The target is a GrpB family protein from Bacillaceae.

Target sequence: MKQIVHFKREEVFRERAALVVAKHTERIKNGLQNACVIHVGSTAIEGSLTKGDVDLQVRIPIEEFDHAKSFLLKHYTINTGSTQTSFFCAFEDEEDLLPLGLQLTAAGSELDHFWKVKAYFVAYPCEVIQYNELKLMFEGKDMETYRHAKSLYMRRILTSKEYREFEKRLGE

Starting minibinder sequence: MSEEIKKFIEEAKKLLRFMFENGYSEEEMAEEVEKLEKKFGGDNPKYKEITLEVFLGLLASKVY

This is the structural model for those sequences.
Amino acid sequence: MKQIVHFKREEVFRERAALVVAKHTERIKNGLQNACVIHVGSTAIEGSLTKGDVDLQVRIPIEEFDHAKSFLLKHYTINTGSTQTSFFCAFEDEEDLLPLGLQLTAAGSELDHFWKVKAYFVAYPCEVIQYNELKLMFEGKDMETYRHAKSLYMRRILTSKEYREFEKRLGE
Amino acid sequence: MSEEIKKFIEEAKKLLRFMFENGYSEEEMAEEVEKLEKKFGGDNPKYKEITLEVFLGLLASKVY
Repeated sequence: MKQIVHFKREEVFRERAALVVAKHTERIKNGLQNACVIHVGSTAIEGSLTKGDVDLQVRIPIEEFDHAKSFLLKHYTINTGSTQTSFFCAFEDEEDLLPLGLQLTAAGSELDHFWKVKAYFVAYPCEVIQYNELKLMFEGKDMETYRHAKSLYMRRILTSKEYREFEKRLGE
Repeated sequence: MSEEIKKFIEEAKKLLRFMFENGYSEEEMAEEVEKLEKKFGGDNPKYKEITLEVFLGLLASKVY
């Protein structure tokens, strides 16, 4: 079945996203005392265009990663459309007010980058505007074509001089 | 950016997306990526860096 992409402004989802974030952050922190839970993704960025998914990054010390994965499996399902490594696992929950994605990451690992991307977009609203322009080109278009375009766009941002300099400042 | 590097980026993107969608293990992904990197430049560490950048872009795009 061909999927068509539709966007809305982030504020359309803001109140529901806040409820989803609060509920799942509380559950995760109660079960994983050393977890840092961060609202990431388009619904976490004021002024963004979004499909309305809520994403949380769960950052955990590497020595607790397997325990955290076992805990999350009690409440969530692994996202088979993503990948797993010894320091990363994606989960999903389709049954809340908005679709939820969880990105379990070992803190400081090579894939521990979602919170940095959020910080970048928050710091540079012009980058949000530019990313929205890409999204608008695909409004009402094929979802797979959109997914291909956004993956190259994100690589371009992550490898840009501006992002790399910003990322260095975050590590200070 | 050289045409060879542009071609590698496209090939790496296609390969990684395919493996994500088909449930490849970490070891299986590493093996296939190594084959692609050798095809383009042997053990040149530049291609490993590019592969990681493509990987990060794919993951970020699933969230943002």

All structures and binding effects described here are computed predictions, not experimental findings.

## Trial 1: F55->Y

The mutation F55->Y, in the binder's third helix, is predicted to be neutral. Like phenylalanine, tyrosine rests against target T83 and L111, and it adds a hydrogen bond to T83. The shared aromatic ring seems to matter more than the extra bond. The starting design remains the baseline.

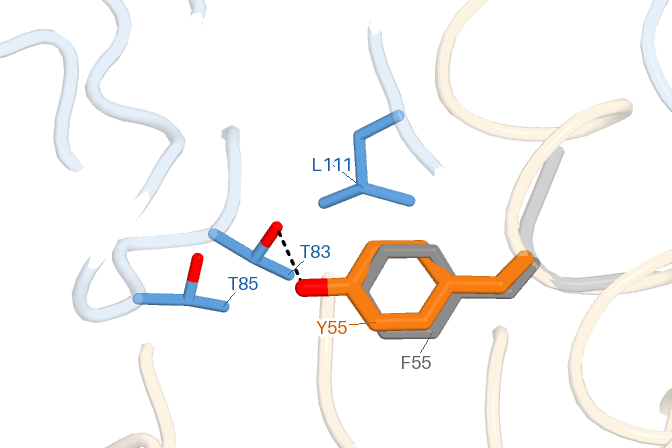
F55->Y beside target T83, T85 and L111, with the old side chain gray, the new one orange and target residues blue. These views use one predicted model apiece and draw its polar contacts as dashes; some don't hold up in repeat predictions, and the text doesn't count them.

## Trial 2: E10->V

E10->V, in helix 1, gives a poorer predicted binder. The glutamate only grazes target L152, and valine makes no lasting contact, so the contacts do not explain the drop. Valine's lower preference for helices may contribute.

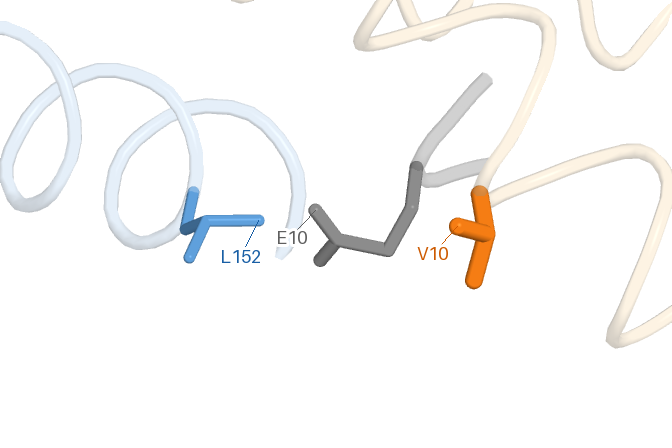
E10->V with target L152.

## Trial 3: F20->M and L59->H

Together, F20->M in helix 1 and L59->H in helix 3 are predicted to be harmless. Methionine only brushes the target loop where phenylalanine lay against T83. Histidine keeps leucine's contacts with target F88, L111 and F114 and adds a hydrogen bond to H113. Both may be tolerated, or their effects may cancel; neither is kept.

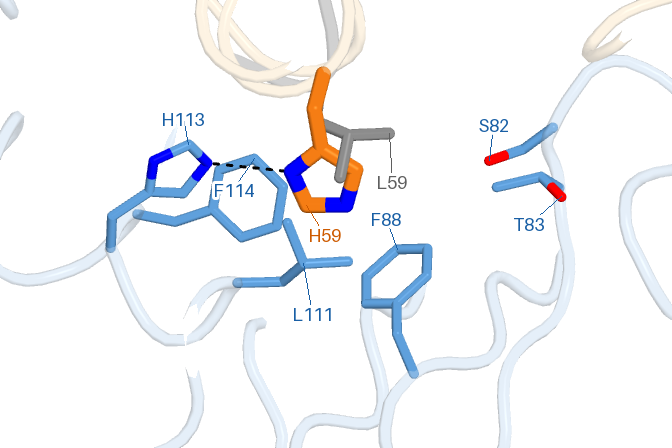
L59->H among target F88, L111, H113 and F114.

## Trial 4: E26->R and L59->E

Pairing E26->R in helix 2 with L59->E is predicted to be severely deleterious, and the binder can no longer be placed reliably. In the baseline, binder E26 touches target T85 and hydrogen-bonds to the S86 backbone, while binder L59 sits among hydrophobic side chains. Reversing the first residue's charge or burying a charge at the second could each be responsible.

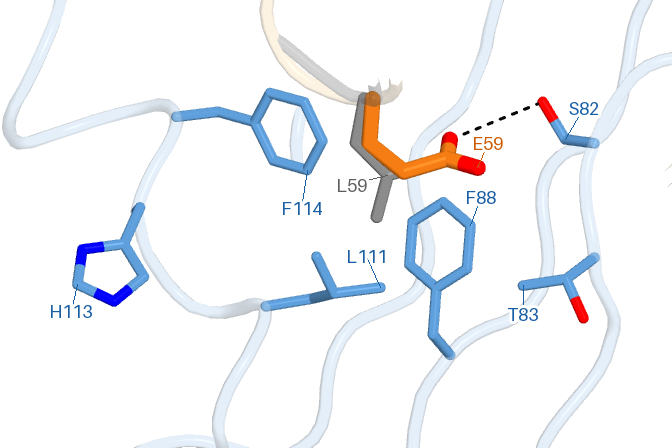
L59->E with target F88, L111, H113 and F114.

## Trial 5: L56->N

In helix 3, L56->N is predicted to diminish binding. Leucine lies against target L111 and H113, and its backbone hydrogen-bonds to H113. Asparagine still touches H113 and bonds to the target's E110 backbone, but loses the other two interactions. A polar bond appears to be a poor trade for nonpolar packing here.

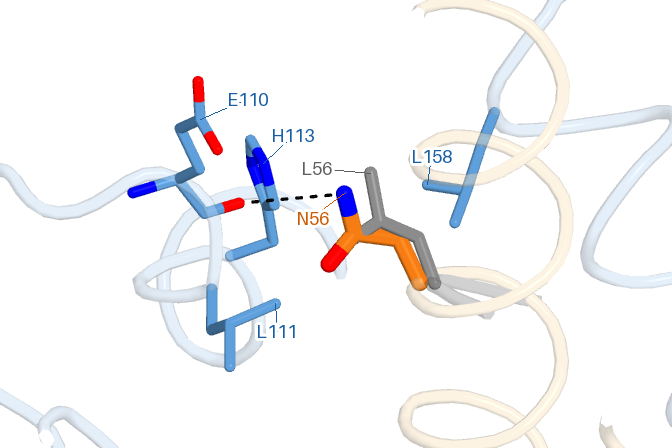
L56->N near target E110, L111 and H113.

## Trial 6: A60->D and V63->R

With A60->D and V63->R, both in helix 3, the design is a far poorer predicted binder. It has no dependable bound arrangement. Previously, binder A60 touched target M154, and binder V63 nestled among target V40, D55, Q103 and F114. Larger, charged side chains probably fit these spaces badly, though the two effects cannot be separated.

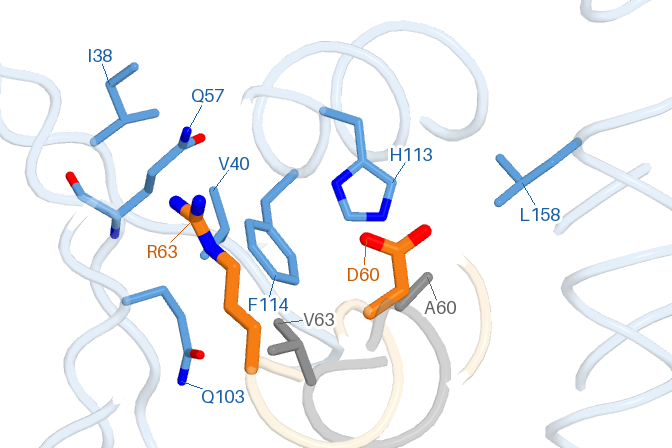
A60->D and V63->R laid onto the baseline pose, with target V40, Q103, H113 and F114.

## Trial 7: K13->Q

K13->Q, in helix 1, is predicted to boost binding. Lysine hydrogen-bonds to target H148 and leans on L152. Glutamine keeps the L152 contact while bonding to the H148 backbone and to S151. Its neutral amide can both donate and accept hydrogen bonds, which may suit this target helix better than a positive charge. This design becomes the baseline.

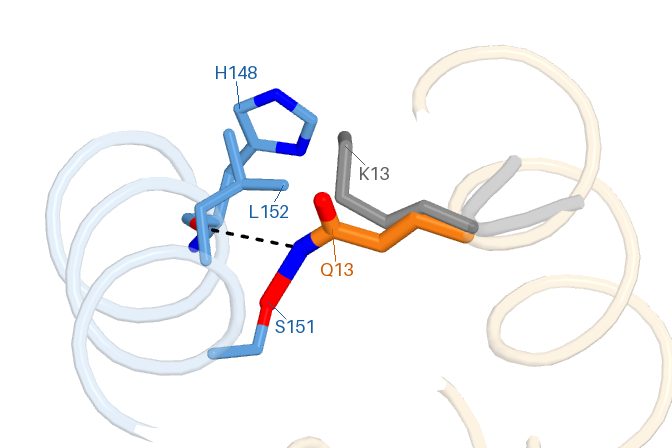
K13->Q beside target H148, S151 and L152.

## Trial 8: L52->Y

The helix 3 mutation L52->Y is predicted to be neutral. Tyrosine preserves leucine's contact with target E110 and adds a hydrogen bond to its backbone. Nearby, the backbone of binder L56 loses its bond to target H113, so gains and losses may balance. The baseline keeps leucine.

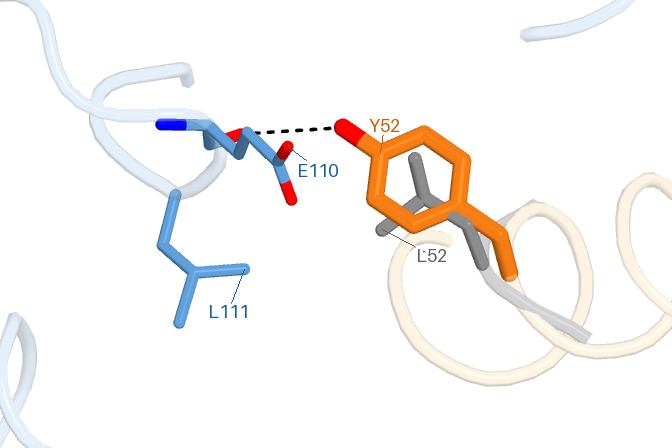
L52->Y with target E110 and L111.

## Trial 9: F20->H and Y64->V

Combining F20->H with Y64->V, at the binder's C terminus, is predicted to be very harmful, leaving no trustworthy model of the complex. In the baseline, the tyrosine fills a pocket lined by target V40, G41, I45, F114, V117, K118 and F121 and hydrogen-bonds to the backbone there. Valine is probably too small to replace it, although changing binder F20, which rests on target S82 and T83, may also contribute.

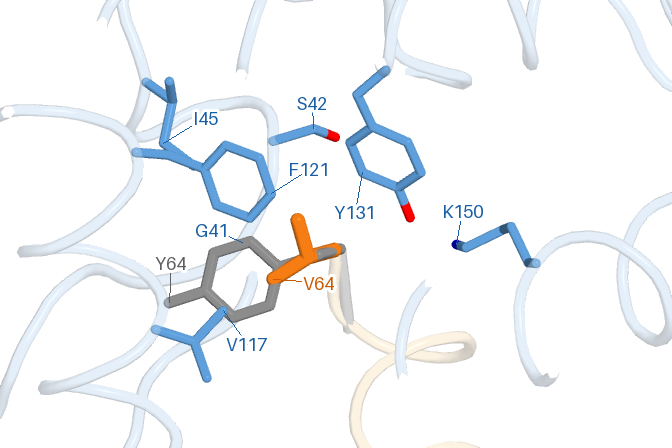
Y64->V among target G41, I45, V117 and F121.

## Trial 10: A60->F and Y64->L

A60->F plus Y64->L makes a poorer predicted binder. Phenylalanine extends position 60's reach from target M154 to H113, F114 and V117. Leucine, however, gives up tyrosine's contacts with target V40, I45, V117, K118 and F121. The underfilled pocket plausibly outweighs any benefit at position 60, but neither mutation is tested alone.

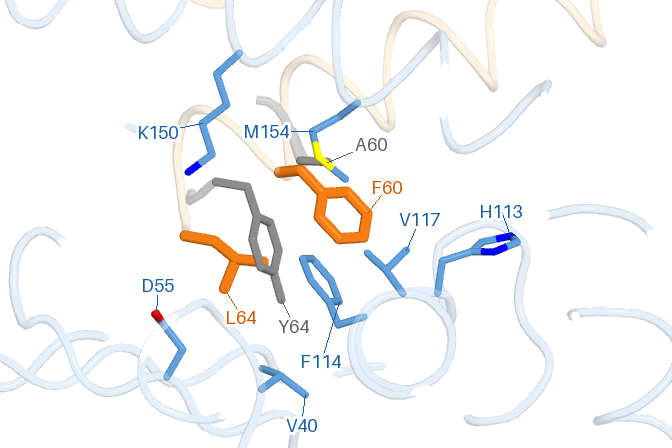
A60->F and Y64->L with target D55, F114, V117 and M154, the old binder laid onto the new pose.

## Trial 11: V63->N

On its own, V63->N is predicted to diminish binding sharply. No reliable placement emerges, so the new contacts are unknown. Asparagine is close to valine in size, which suggests that polarity or shape is the problem: next to target V40 and F114, an amide may shed water without finding good hydrogen-bond partners.

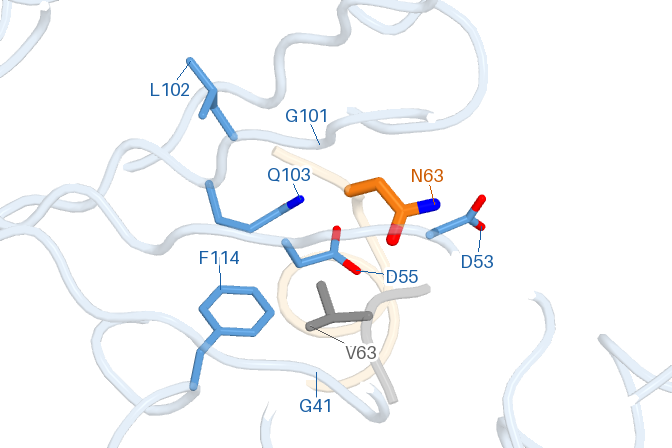
V63->N laid onto the baseline pose, with target G41, D55, Q103 and F114.

## Trial 12: Y64->W

Y64->W is predicted to be deleterious. Tryptophan retains most of the pocket contacts and also reaches target Y131 and M154. It loses packing against target F114, along with tyrosine's hydrogen bonds to the backbone of G41, F114 and K118. Aromatic bulk alone seems insufficient; tyrosine's shape and hydroxyl probably both count.

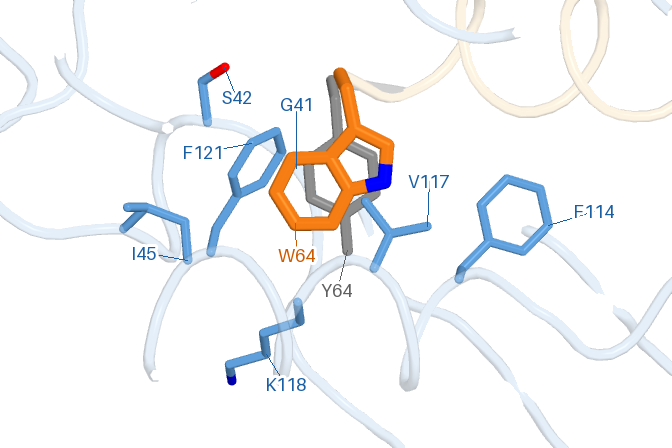
Y64->W among target G41, I45, F114, K118 and F121.

## Trial 13: L16->F and F55->Y

Making L16->F in helix 1 alongside F55->Y is predicted to be neutral. Neither residue at position 16 holds a contact with the target. Tyrosine at 55 again lies on target T83 and L111, though without the baseline's contact with T85. Either ring seems to serve at 55, and the baseline is unchanged.

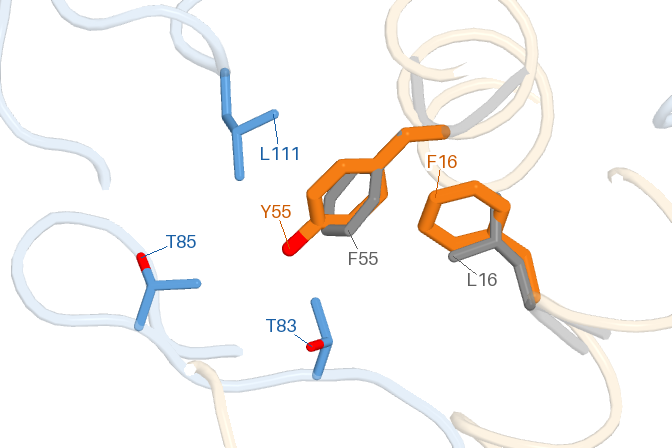
F55->Y and L16->F, shown with target T83, T85 and L111.

## Trial 14: E21->M and V63->A

E21->M in helix 1, together with V63->A, is predicted to be harmful. Methionine removes a negative charge close to target E144 but makes only glancing contacts. Alanine keeps target D55 and F114 as neighbors and gains a backbone hydrogen bond with S42, yet no longer reaches V40 or Q103. That lost packing may cost more than easing the repulsion returns.

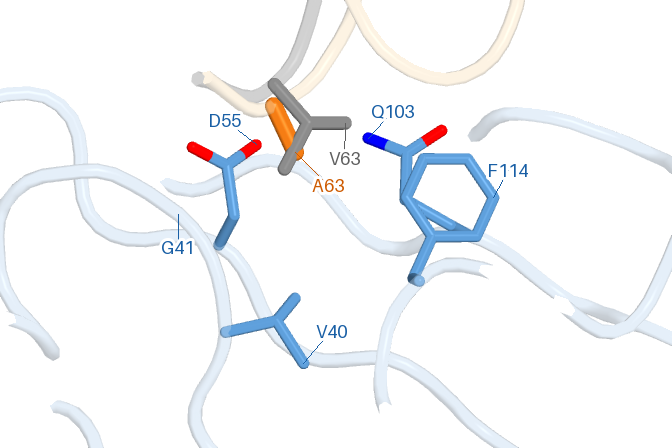
V63->A with target V40, D55, Q103 and F114.

## Trial 15: L58->V and A60->I

Two helix 3 mutations, L58->V and A60->I, yield a better predicted binder. Position 58 only skims target S151, before and after. Where alanine met just target M154, isoleucine also presses against H113, F114 and V117. Filling this largely hydrophobic patch is the likelier explanation, though the pair is not separated. Both mutations join the baseline.

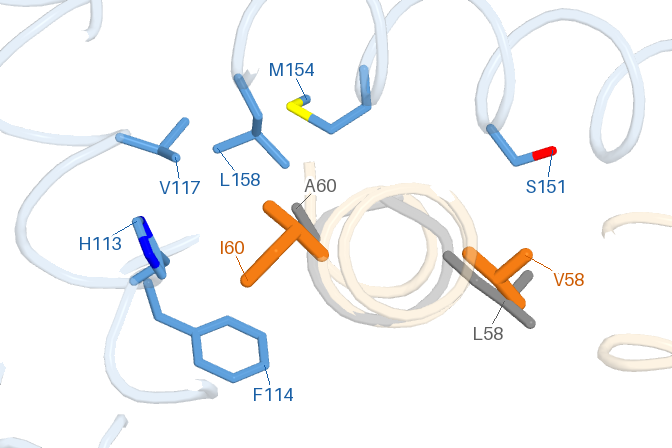
A60->I and L58->V with target H113, F114, V117, S151 and M154.

## Trial 16: G57->D

G57->D, in helix 3, is predicted to be strongly deleterious. Glycine lightly touches target S151, M154, R155 and L158. Aspartate forms a salt bridge with R155, but binder E10 and Q13 lose their hydrogen bonds to target H148. A charged side chain in this close approach may shift the binder against the target helix. The baseline keeps glycine.

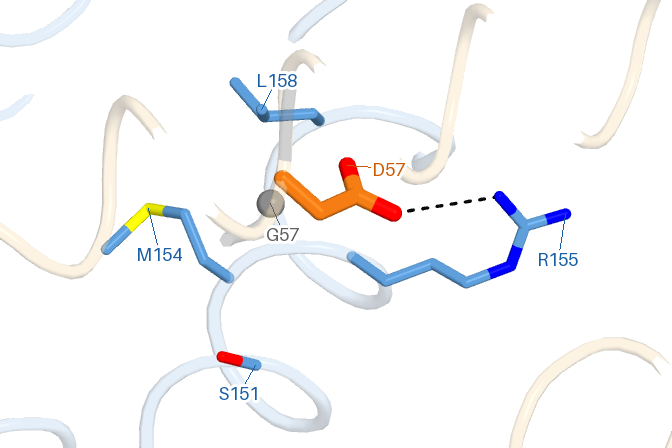
G57->D beside target S151, M154, R155 and L158.

## What this target wants

The best design carries K13->Q, L58->V and A60->I. It is a far better predicted binder than the start, and its interface is modelled with confidence.

Final sequence: MSEEIKKFIEEAQKLLRFMFENGYSEEEMAEEVEKLEKKFGGDNPKYKEITLEVFLGVLISKVY

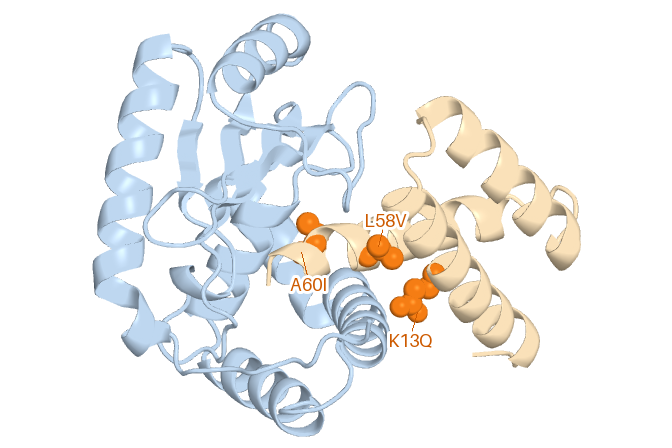
The final complex, with the target pale blue, the binder pale orange and the side chains changed by K13->Q, L58->V and A60->I as orange spheres.

The predictions favor an interface carried by the binder's third helix and C terminus. Position 64 does best with tyrosine, which combines pocket filling with hydrogen bonds to the target backbone. Position 63 favors a compact, nonpolar valine, and 56 prefers leucine to asparagine. Isoleucine at 60, tested alongside valine at 58, covers target F114, V117 and M154. Binder position 55 accepts phenylalanine or tyrosine, and 59 appears to accept leucine or histidine. On helix 1, glutamine at 13 is favored for its apparent fit with target H148 and S151.

The predictions argue against aspartate at binder position 57, asparagine at 63, valine at 10 and tryptophan at 64. Paired mutations also warn, less directly, against charges at 59, 60 and 63 and smaller side chains at 63 and 64. An added hydrogen bond or salt bridge is no guarantee of better predicted binding, especially when existing contacts are lost along the way.